Designing a minibinder against the META domain-containing protein from Gilvimarinus

The target is the META domain-containing protein from Gilvimarinus.

Target sequence: MVDVKTWLGMAAAMVVTACTHQPASQADPELLGSLMQNSWRIESIAAGGVIDYSPAQLTFAADGTFSGNGTCNRIFGDYKLEGALLSIAQNIAATRMACPEALMNQEQKLLQVLPGTHKVVLDNAILTLTNSAGKEVIKAAATAP

Starting binder: GNYIVIFEQKNGPDDPEQEAIYEEFMAEYRAVRHDPAAAEALVREYNEKYPDSGFRPEIRYPN

Folding the sequences together gives this model.
Amino acid sequence: MVDVKTWLGMAAAMVVTACTHQPASQADPELLGSLMQNSWRIESIAAGGVIDYSPAQLTFAADGTFSGNGTCNRIFGDYKLEGALLSIAQNIAATRMACPEALMNQEQKLLQVLPGTHKVVLDNAILTLTNSAGKEVIKAAATAP
Amino acid sequence: GNYIVIFEQKNGPDDPEQEAIYEEFMAEYRAVRHDPAAAEALVREYNEKYPDSGFRPEIRYPN
């Protein structure tokens, strides 16, 4: 009496192939757009000031790279935005120019705090990066490209 | 293994010819930056193609 139960197994196999993909963690699209639309002049590093007329700035590109001026040298690296969490990869490429001590010291501070995962807050054209310990590490202002 | 790319720029961004070479290099480097063999080939290409430009990329392996 139970031999009839095998008679239509083919239809059940197609249900297993249904698209059950779950979306991966995604960037906040409004925040990502704002990051990419502006140059970001750095105004504070590790809650400390920057030198007068500081050239330090960052830009973020759609291909997951950032570039900018580390104060003396050009810098370039990888970033990822997941929600409002900005992760900057440890291996940052940089030029090797020599500058006065004050510029080199500021650049070193910037490169020390930049890698890692940061919470991004964007408010009134001010970008604030806060590390996982809750400390502000970068504040930057939007500037015209 | 991580690697670090160092960009030697003798005259920096104020030299228009060197700036153009830097921009050309960076456009290609973006595509290969995660493939060390391709990045090394690109660095060799630019050092051979522009030997007197003052733009001298190199790759370093910190360990």

Every structure and every effect on binding described here is computed, not measured.

1. Relative to the starting design, F7M is predicted to bind far better. In the binder's first strand, Phe7 rests on target Ala93 and Thr95 and pairs its backbone with target Ala94 and Arg96. Methionine keeps all of this and also packs against Ala94, while binder Gln9 reaches target Met97 and binder Tyr22 reaches target Thr95. A flexible nonpolar chain may let the surfaces settle closer than a rigid ring does. This mutant becomes the working design.

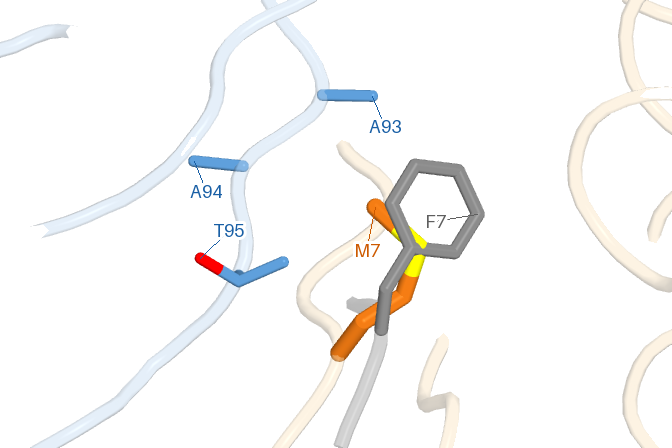
F7M beside target Ala93, Ala94 and Thr95, with the old side chain gray, the new one orange and target residues blue. Throughout, dashed lines are the polar contacts of just the one model drawn; the description keeps to bonds found in a majority of the models.

2. Q9H has essentially no predicted effect on binding. Binder Gln9, in the same strand, hydrogen-bonds to target Arg74, touches target Thr95 and Met97, and pairs with the backbone of target Arg96. Histidine retains only the Thr95 contact, which suggests the others contribute little. The working design keeps Gln9.

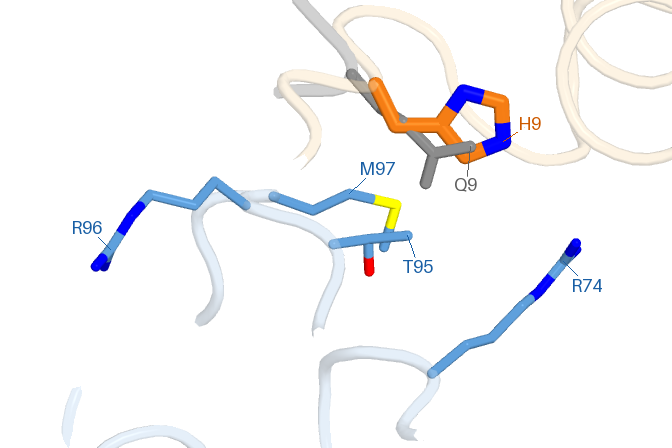
Q9H with target Arg74, Thr95, Arg96 and Met97.

3. The M7N mutant, set against the working design, is expected to be a much weaker binder. Binder Met7 lies across target Ala93, Ala94 and Thr95, whereas with asparagine the binder cannot be placed reliably. A short polar amide is probably a poor partner for those methyl groups, so Met7 stays.

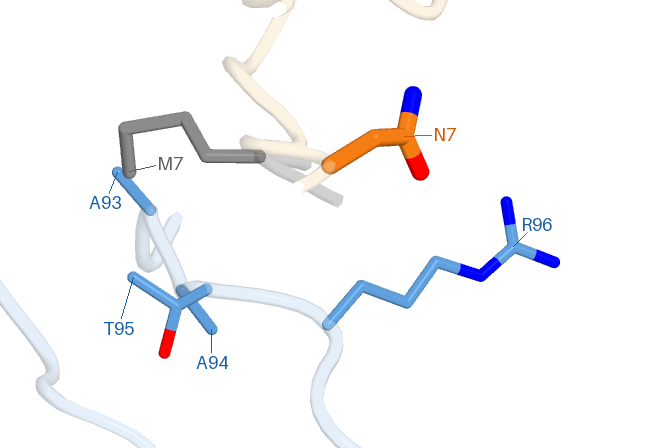
M7N with target Ala93, Ala94, Thr95 and Arg96.

4. If the binder takes E8D, the complex is predicted to form more readily. Glu8, in the binder's first strand, only grazes target Arg96, but Asp8 forms a salt bridge with it. Binder Glu58 also gains a bridge to that arginine, although binder Gln9 loses its packing against target Met97. The shorter acid seems to position its charge better. E8D is carried forward.

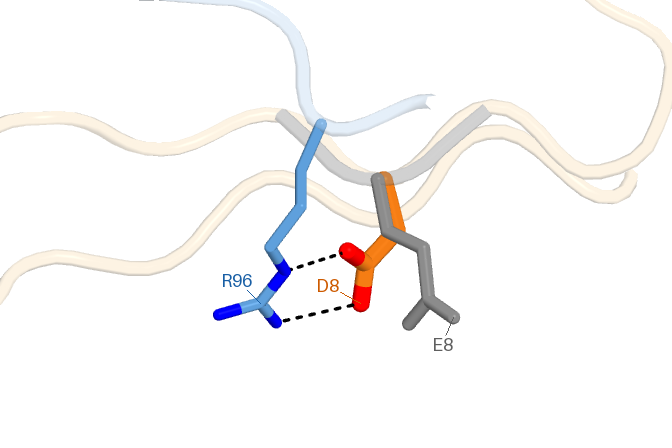
E8D with target Arg96.

5. Relative to the working design, Y3Q+E19Y is predicted to bind far worse. Binder Tyr3, in a loop, hardly reaches target Asn91, while Glu19 in the binder's first helix forms a salt bridge with target Arg74. The mutant has no dependable placement. Losing the charge pair is a plausible cause, but the replacements are not tested separately. Neither is kept.

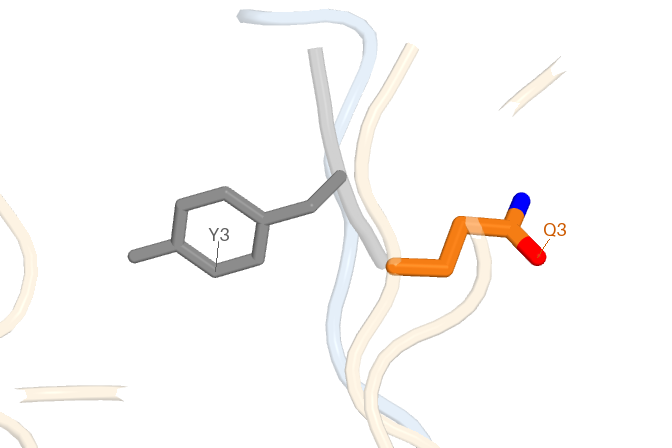
Y3Q, with the mutant laid onto the earlier design's pose and no target residue near enough to draw.

6. Y3F+A39V improves predicted binding. Binder Phe3 skims target Asn91 just as tyrosine does, and position 39, in the binder's second helix, has no lasting target contact as alanine or valine. Elsewhere, binder Tyr29 gains packing against target Ala93. The effect may be indirect, since the local contacts do not explain it, and neither replacement can be credited alone. Both join the working design.

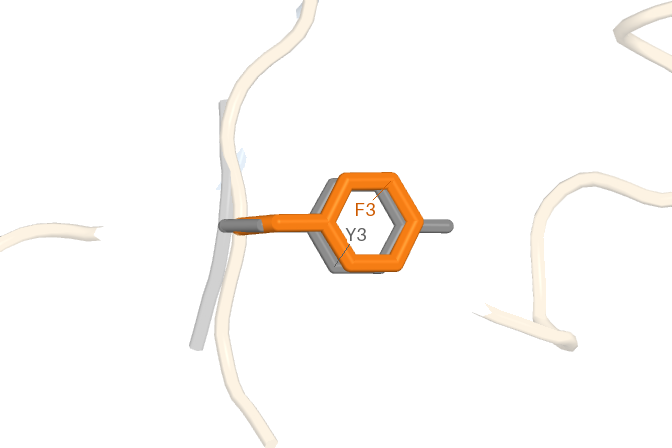
Y3F, with no target residue near enough to draw.

7. The E19Q+H34Y mutant is predicted to be a much weaker binder than the working design. Binder Gln19 makes a hydrogen bond to target Arg74 in place of the salt bridge. In the binder's loop, Tyr34 packs against and hydrogen-bonds to target Asp78, as histidine does. Contacts shift around the binder's N-terminus, and its Arg33 lets go of target Thr65 and the Asp63 backbone. The lost charge or the disturbed loop could be responsible, and both replacements are dropped.

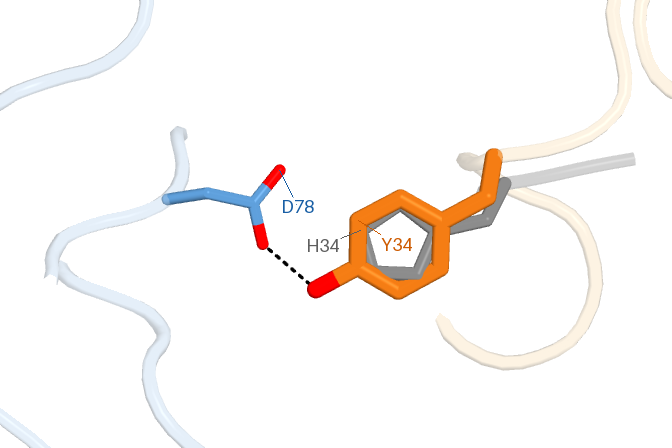
H34Y with target Asp78.

8. With D8Y+Q9K in the binder's first strand, the complex is expected to form about as readily. Tyr8 packs against target Arg96, and the salt bridges from binder Asp8 and Glu58 disappear. Binder Lys9 keeps target Thr95, gives up target Arg74 and Met97, and pairs with the Arg96 backbone. The new contacts may offset the losses. The working design is unchanged.

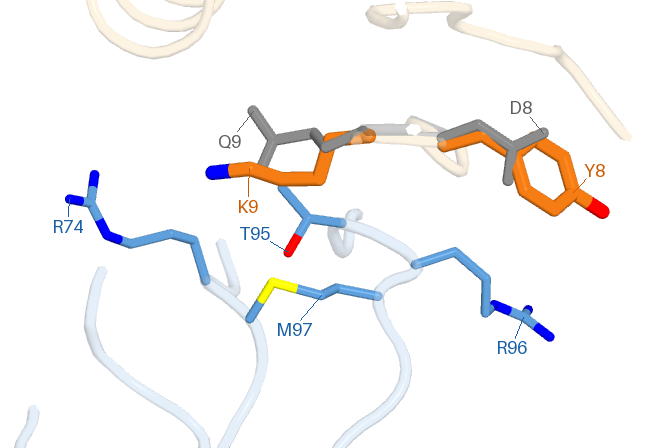
D8Y+Q9K with target Arg74, Thr95, Arg96 and Met97.

9. Relative to the working design, Y22N+E58K is computed to bind far worse. Tyr22, in the binder's first helix, lies against target Arg74 and Thr95, while asparagine only brushes Thr95. In the binder's second strand, Lys58 puts a positive charge beside target Arg96 in place of a salt bridge. Binder Arg33 also loses target Phe76, and binder His34 loses target Asp78. Lost packing and repulsion could both contribute, and neither replacement is kept.

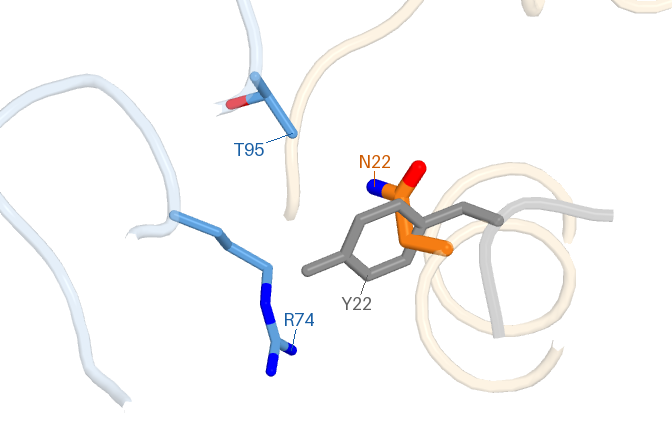
Y22N with target Arg74 and Thr95.

10. R33L greatly weakens predicted binding. From the loop after the binder's first helix, Arg33 packs against target Thr65, Phe76 and Asp78, forms a salt bridge with Asp78 and hydrogen-bonds to the backbone of target Asp63. Leucine keeps only the Asp78 packing and adds a backbone hydrogen bond to target Asn91. This site apparently needs arginine's reach and charged tip, so Arg33 stays.

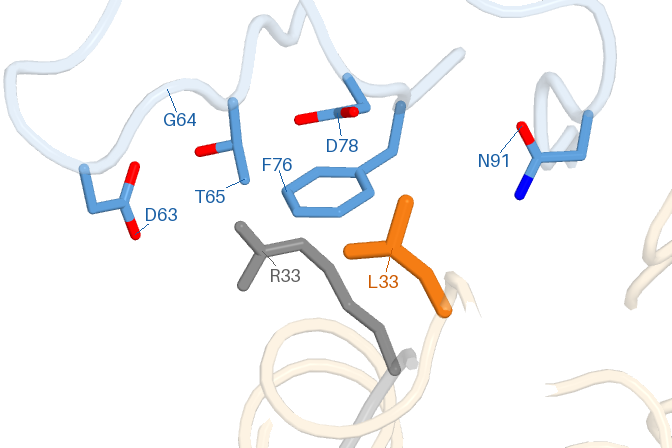
R33L with target Asp63, Gly64, Thr65, Phe76, Asp78 and Asn91.

11. The I6T+M7R mutant, set against the working design, is modelled as a much weaker binder. In the binder's first strand, Ile6 leans on target Arg96 and Met7 covers target Ala93 to Thr95. Neither new residue holds a contact, and the binder sits differently on the target. Putting a charge on that largely nonpolar patch is a likely cause, though this pair cannot establish it. Both are discarded.

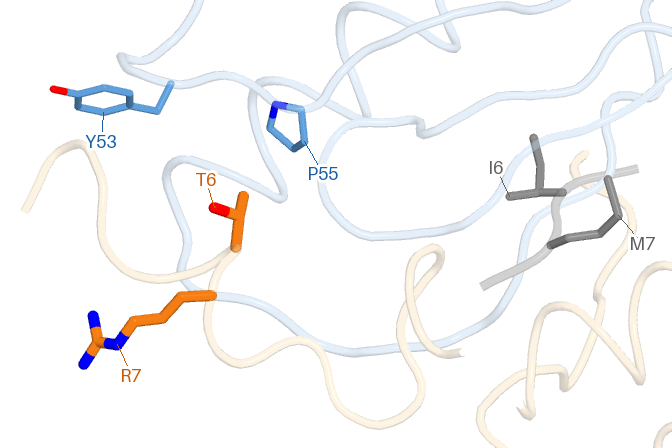
I6T+M7R near target Tyr53 and Pro55, with the old binder laid onto the new pose.

12. If the binder takes M7N+Q9W, the complex is predicted to form far less readily. Binder Asn7 loses methionine's packing and backbone pairing and only grazes target Arg96, while binder Trp9 finds no stable partner. Backbone pairing with target Ala94 passes from binder Val5 to Ile4, suggesting that the strand slips. Given mutant 3, M7N may be enough to explain the loss. The working design stands.

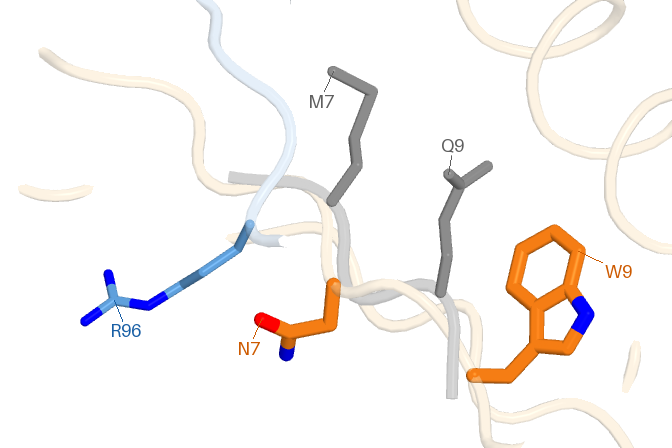
M7N+Q9W near target Arg96, with the old binder laid onto the new pose.

13. Relative to the working design, Y22D is expected to bind far worse. The binder's helix loses the ring that lies against target Arg74 and Thr95, and no convincing bound arrangement emerges. An acid near arginine looks attractive, but charge apparently cannot replace the ring's packing. Tyr22 is retained.

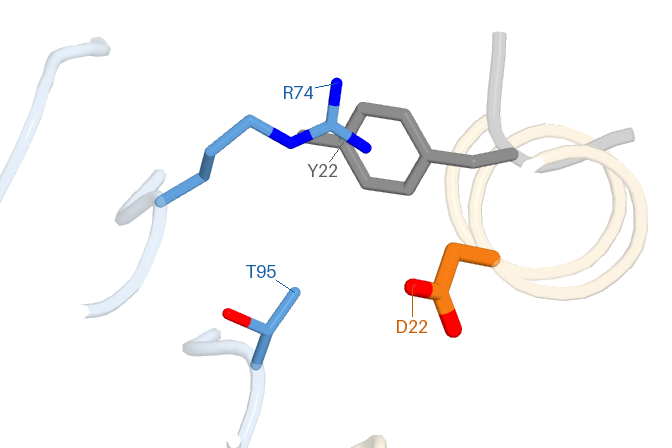
Y22D with target Arg74 and Thr95.

14. I6T leaves predicted binding about the same. Threonine, beta-branched like isoleucine and comfortable in a strand, still packs against target Arg96, although binder Ile4 loses touch with target Asn91. This tolerance points to M7R as the main problem in mutant 11. The working design keeps Ile6.

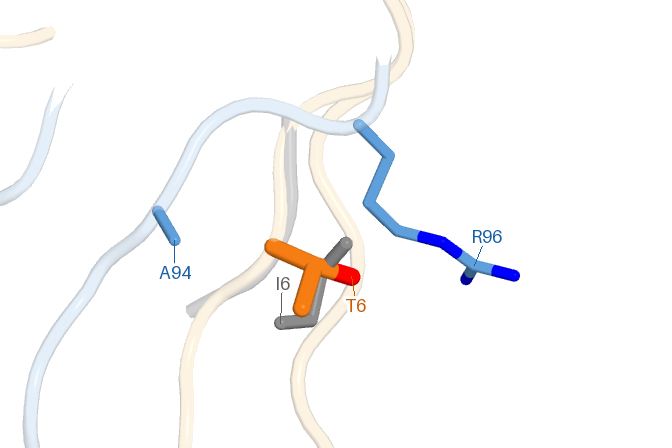
I6T with target Ala94 and Arg96.

15. The Y29V mutant is predicted to be a much weaker binder than the working design. Tyr29, in the binder's first helix, spans target Phe76 and Ala93, whereas valine makes no consistent target contact. It is probably too short to bridge the gap, and it is also less suited to a helix. Tyr29 stays.

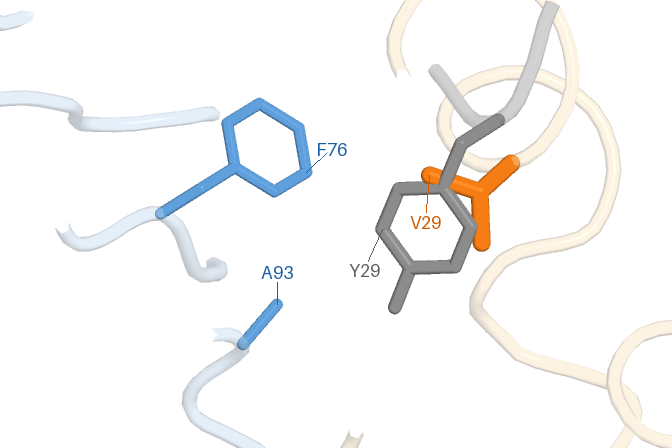
Y29V with target Phe76 and Ala93.

16. With E19D+Y29N in the binder's first helix, the complex is expected to form far less readily. The pair shortens the acid that meets target Arg74 and removes the ring from target Phe76 and Ala93, leaving the binder's placement uncertain. Loss of the ring would fit mutant 15, but the share due to E19D is unknown. Neither is carried forward.

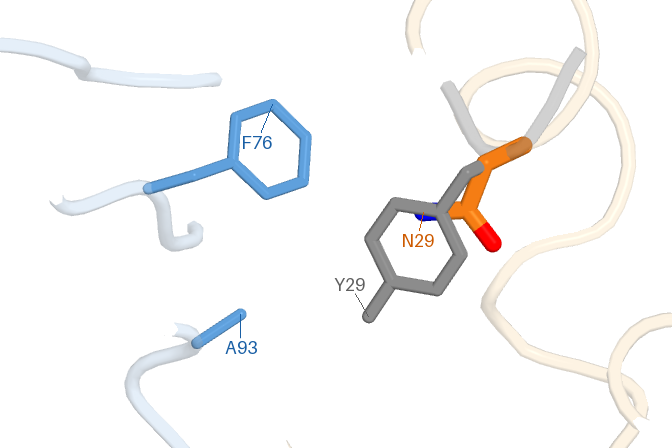
Y29N with target Phe76 and Ala93.

17. Relative to the working design, Y22L is predicted to bind far worse. Binder Leu22 still packs against target Arg74 and Thr95, and binder Asp8 even gains packing against target Arg96, so the contacts do not explain the loss. Perhaps a broad, flat ring fits against arginine in a way leucine cannot. Tyr22 stays.

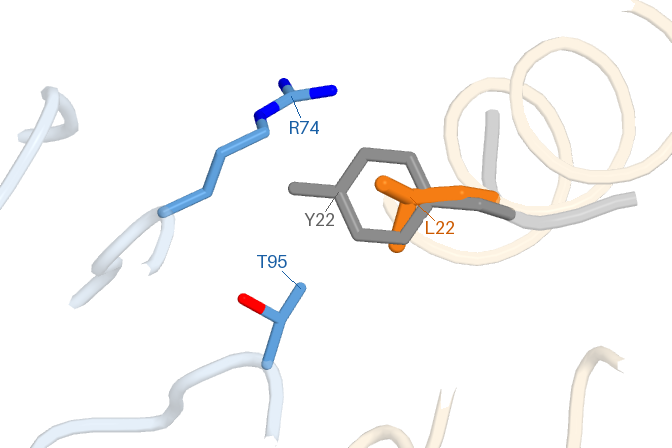
Y22L with target Arg74 and Thr95.

18. N2R makes no appreciable difference to predicted binding. Asn2, in the binder's N-terminal loop, has no regular partner, while arginine reaches target Gln90. A peripheral contact from a likely mobile end seems to be worth little, and the replacement is not adopted.

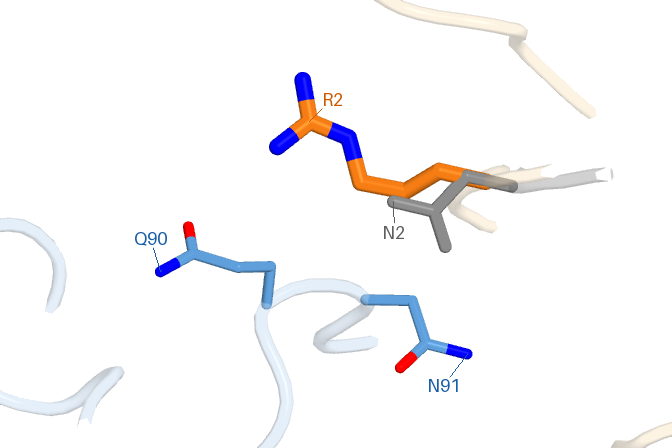
N2R with target Gln90 and Asn91.

19. The Y22N+R33H mutant, set against the working design, is computed to be a much weaker binder. It removes the binder's ring from target Arg74 and Thr95 and puts a shorter, mostly neutral residue where binder Arg33 reaches target Asp63 and Asp78. No reliable placement results. Both positions have already looked sensitive, so either could contribute. Neither replacement is kept.

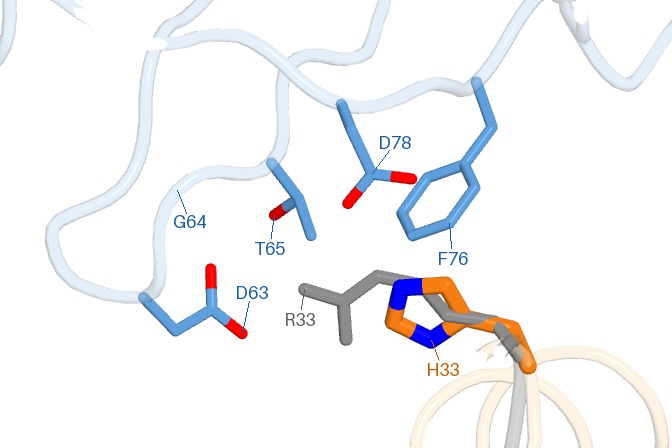
R33H near target Asp63, Thr65, Phe76 and Asp78, with the mutant laid onto the earlier design's pose.

The best design overall carries Y3F+F7M+E8D+A39V. Its interface is modelled with confidence, and it is predicted to bind far better than the starting design.

Final binder: GNFIVIMDQKNGPDDPEQEAIYEEFMAEYRAVRHDPAAVEALVREYNEKYPDSGFRPEIRYPN

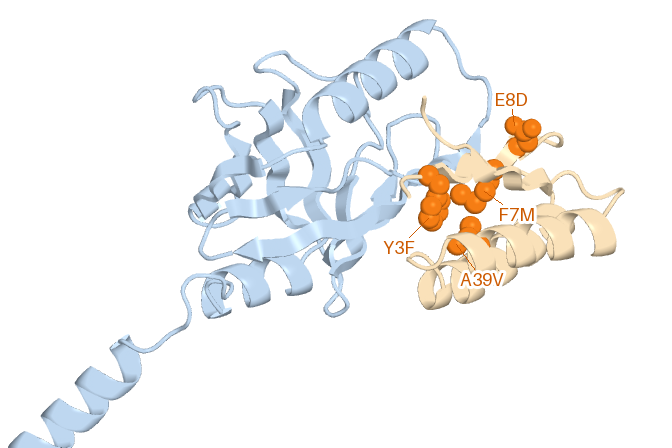
The final complex, with the target pale blue, the binder pale orange and side chains that differ from the start as orange spheres.

For this target, the predictions favor a binder strand that pairs with the target backbone at Ala94 and Arg96, here through binder Val5 and Met7. Position 7 does best with a flexible nonpolar side chain: methionine outperforms phenylalanine, and every mutant with asparagine or arginine there fares far worse. Target Arg96 is well served by binder Asp8 and Glu58, although D8Y+Q9K does about as well without those salt bridges.

Along the binder's first helix, the predictions favor tyrosine at 22, against target Arg74 and Thr95, and at 29, against target Phe76 and Ala93. In the following loop they favor binder Arg33, whose long, positive side chain reaches target Asp78. Binder Glu19 looks worth keeping opposite target Arg74, though it is only ever replaced alongside another residue. Binder Met26 and Arg30 also cover target Phe76, and Arg30 forms a salt bridge with target Asp63, but neither is tested.

Binder positions 2, 6 and 9 tolerate the single replacements tried, and Y3F+A39V helps as a pair for unclear reasons. The predictions argue against polar or charged residues at binder position 7, smaller nonaromatic ones at 22 or 29, loss of arginine at 33 and, less certainly, a positive charge at 58 beside target Arg96.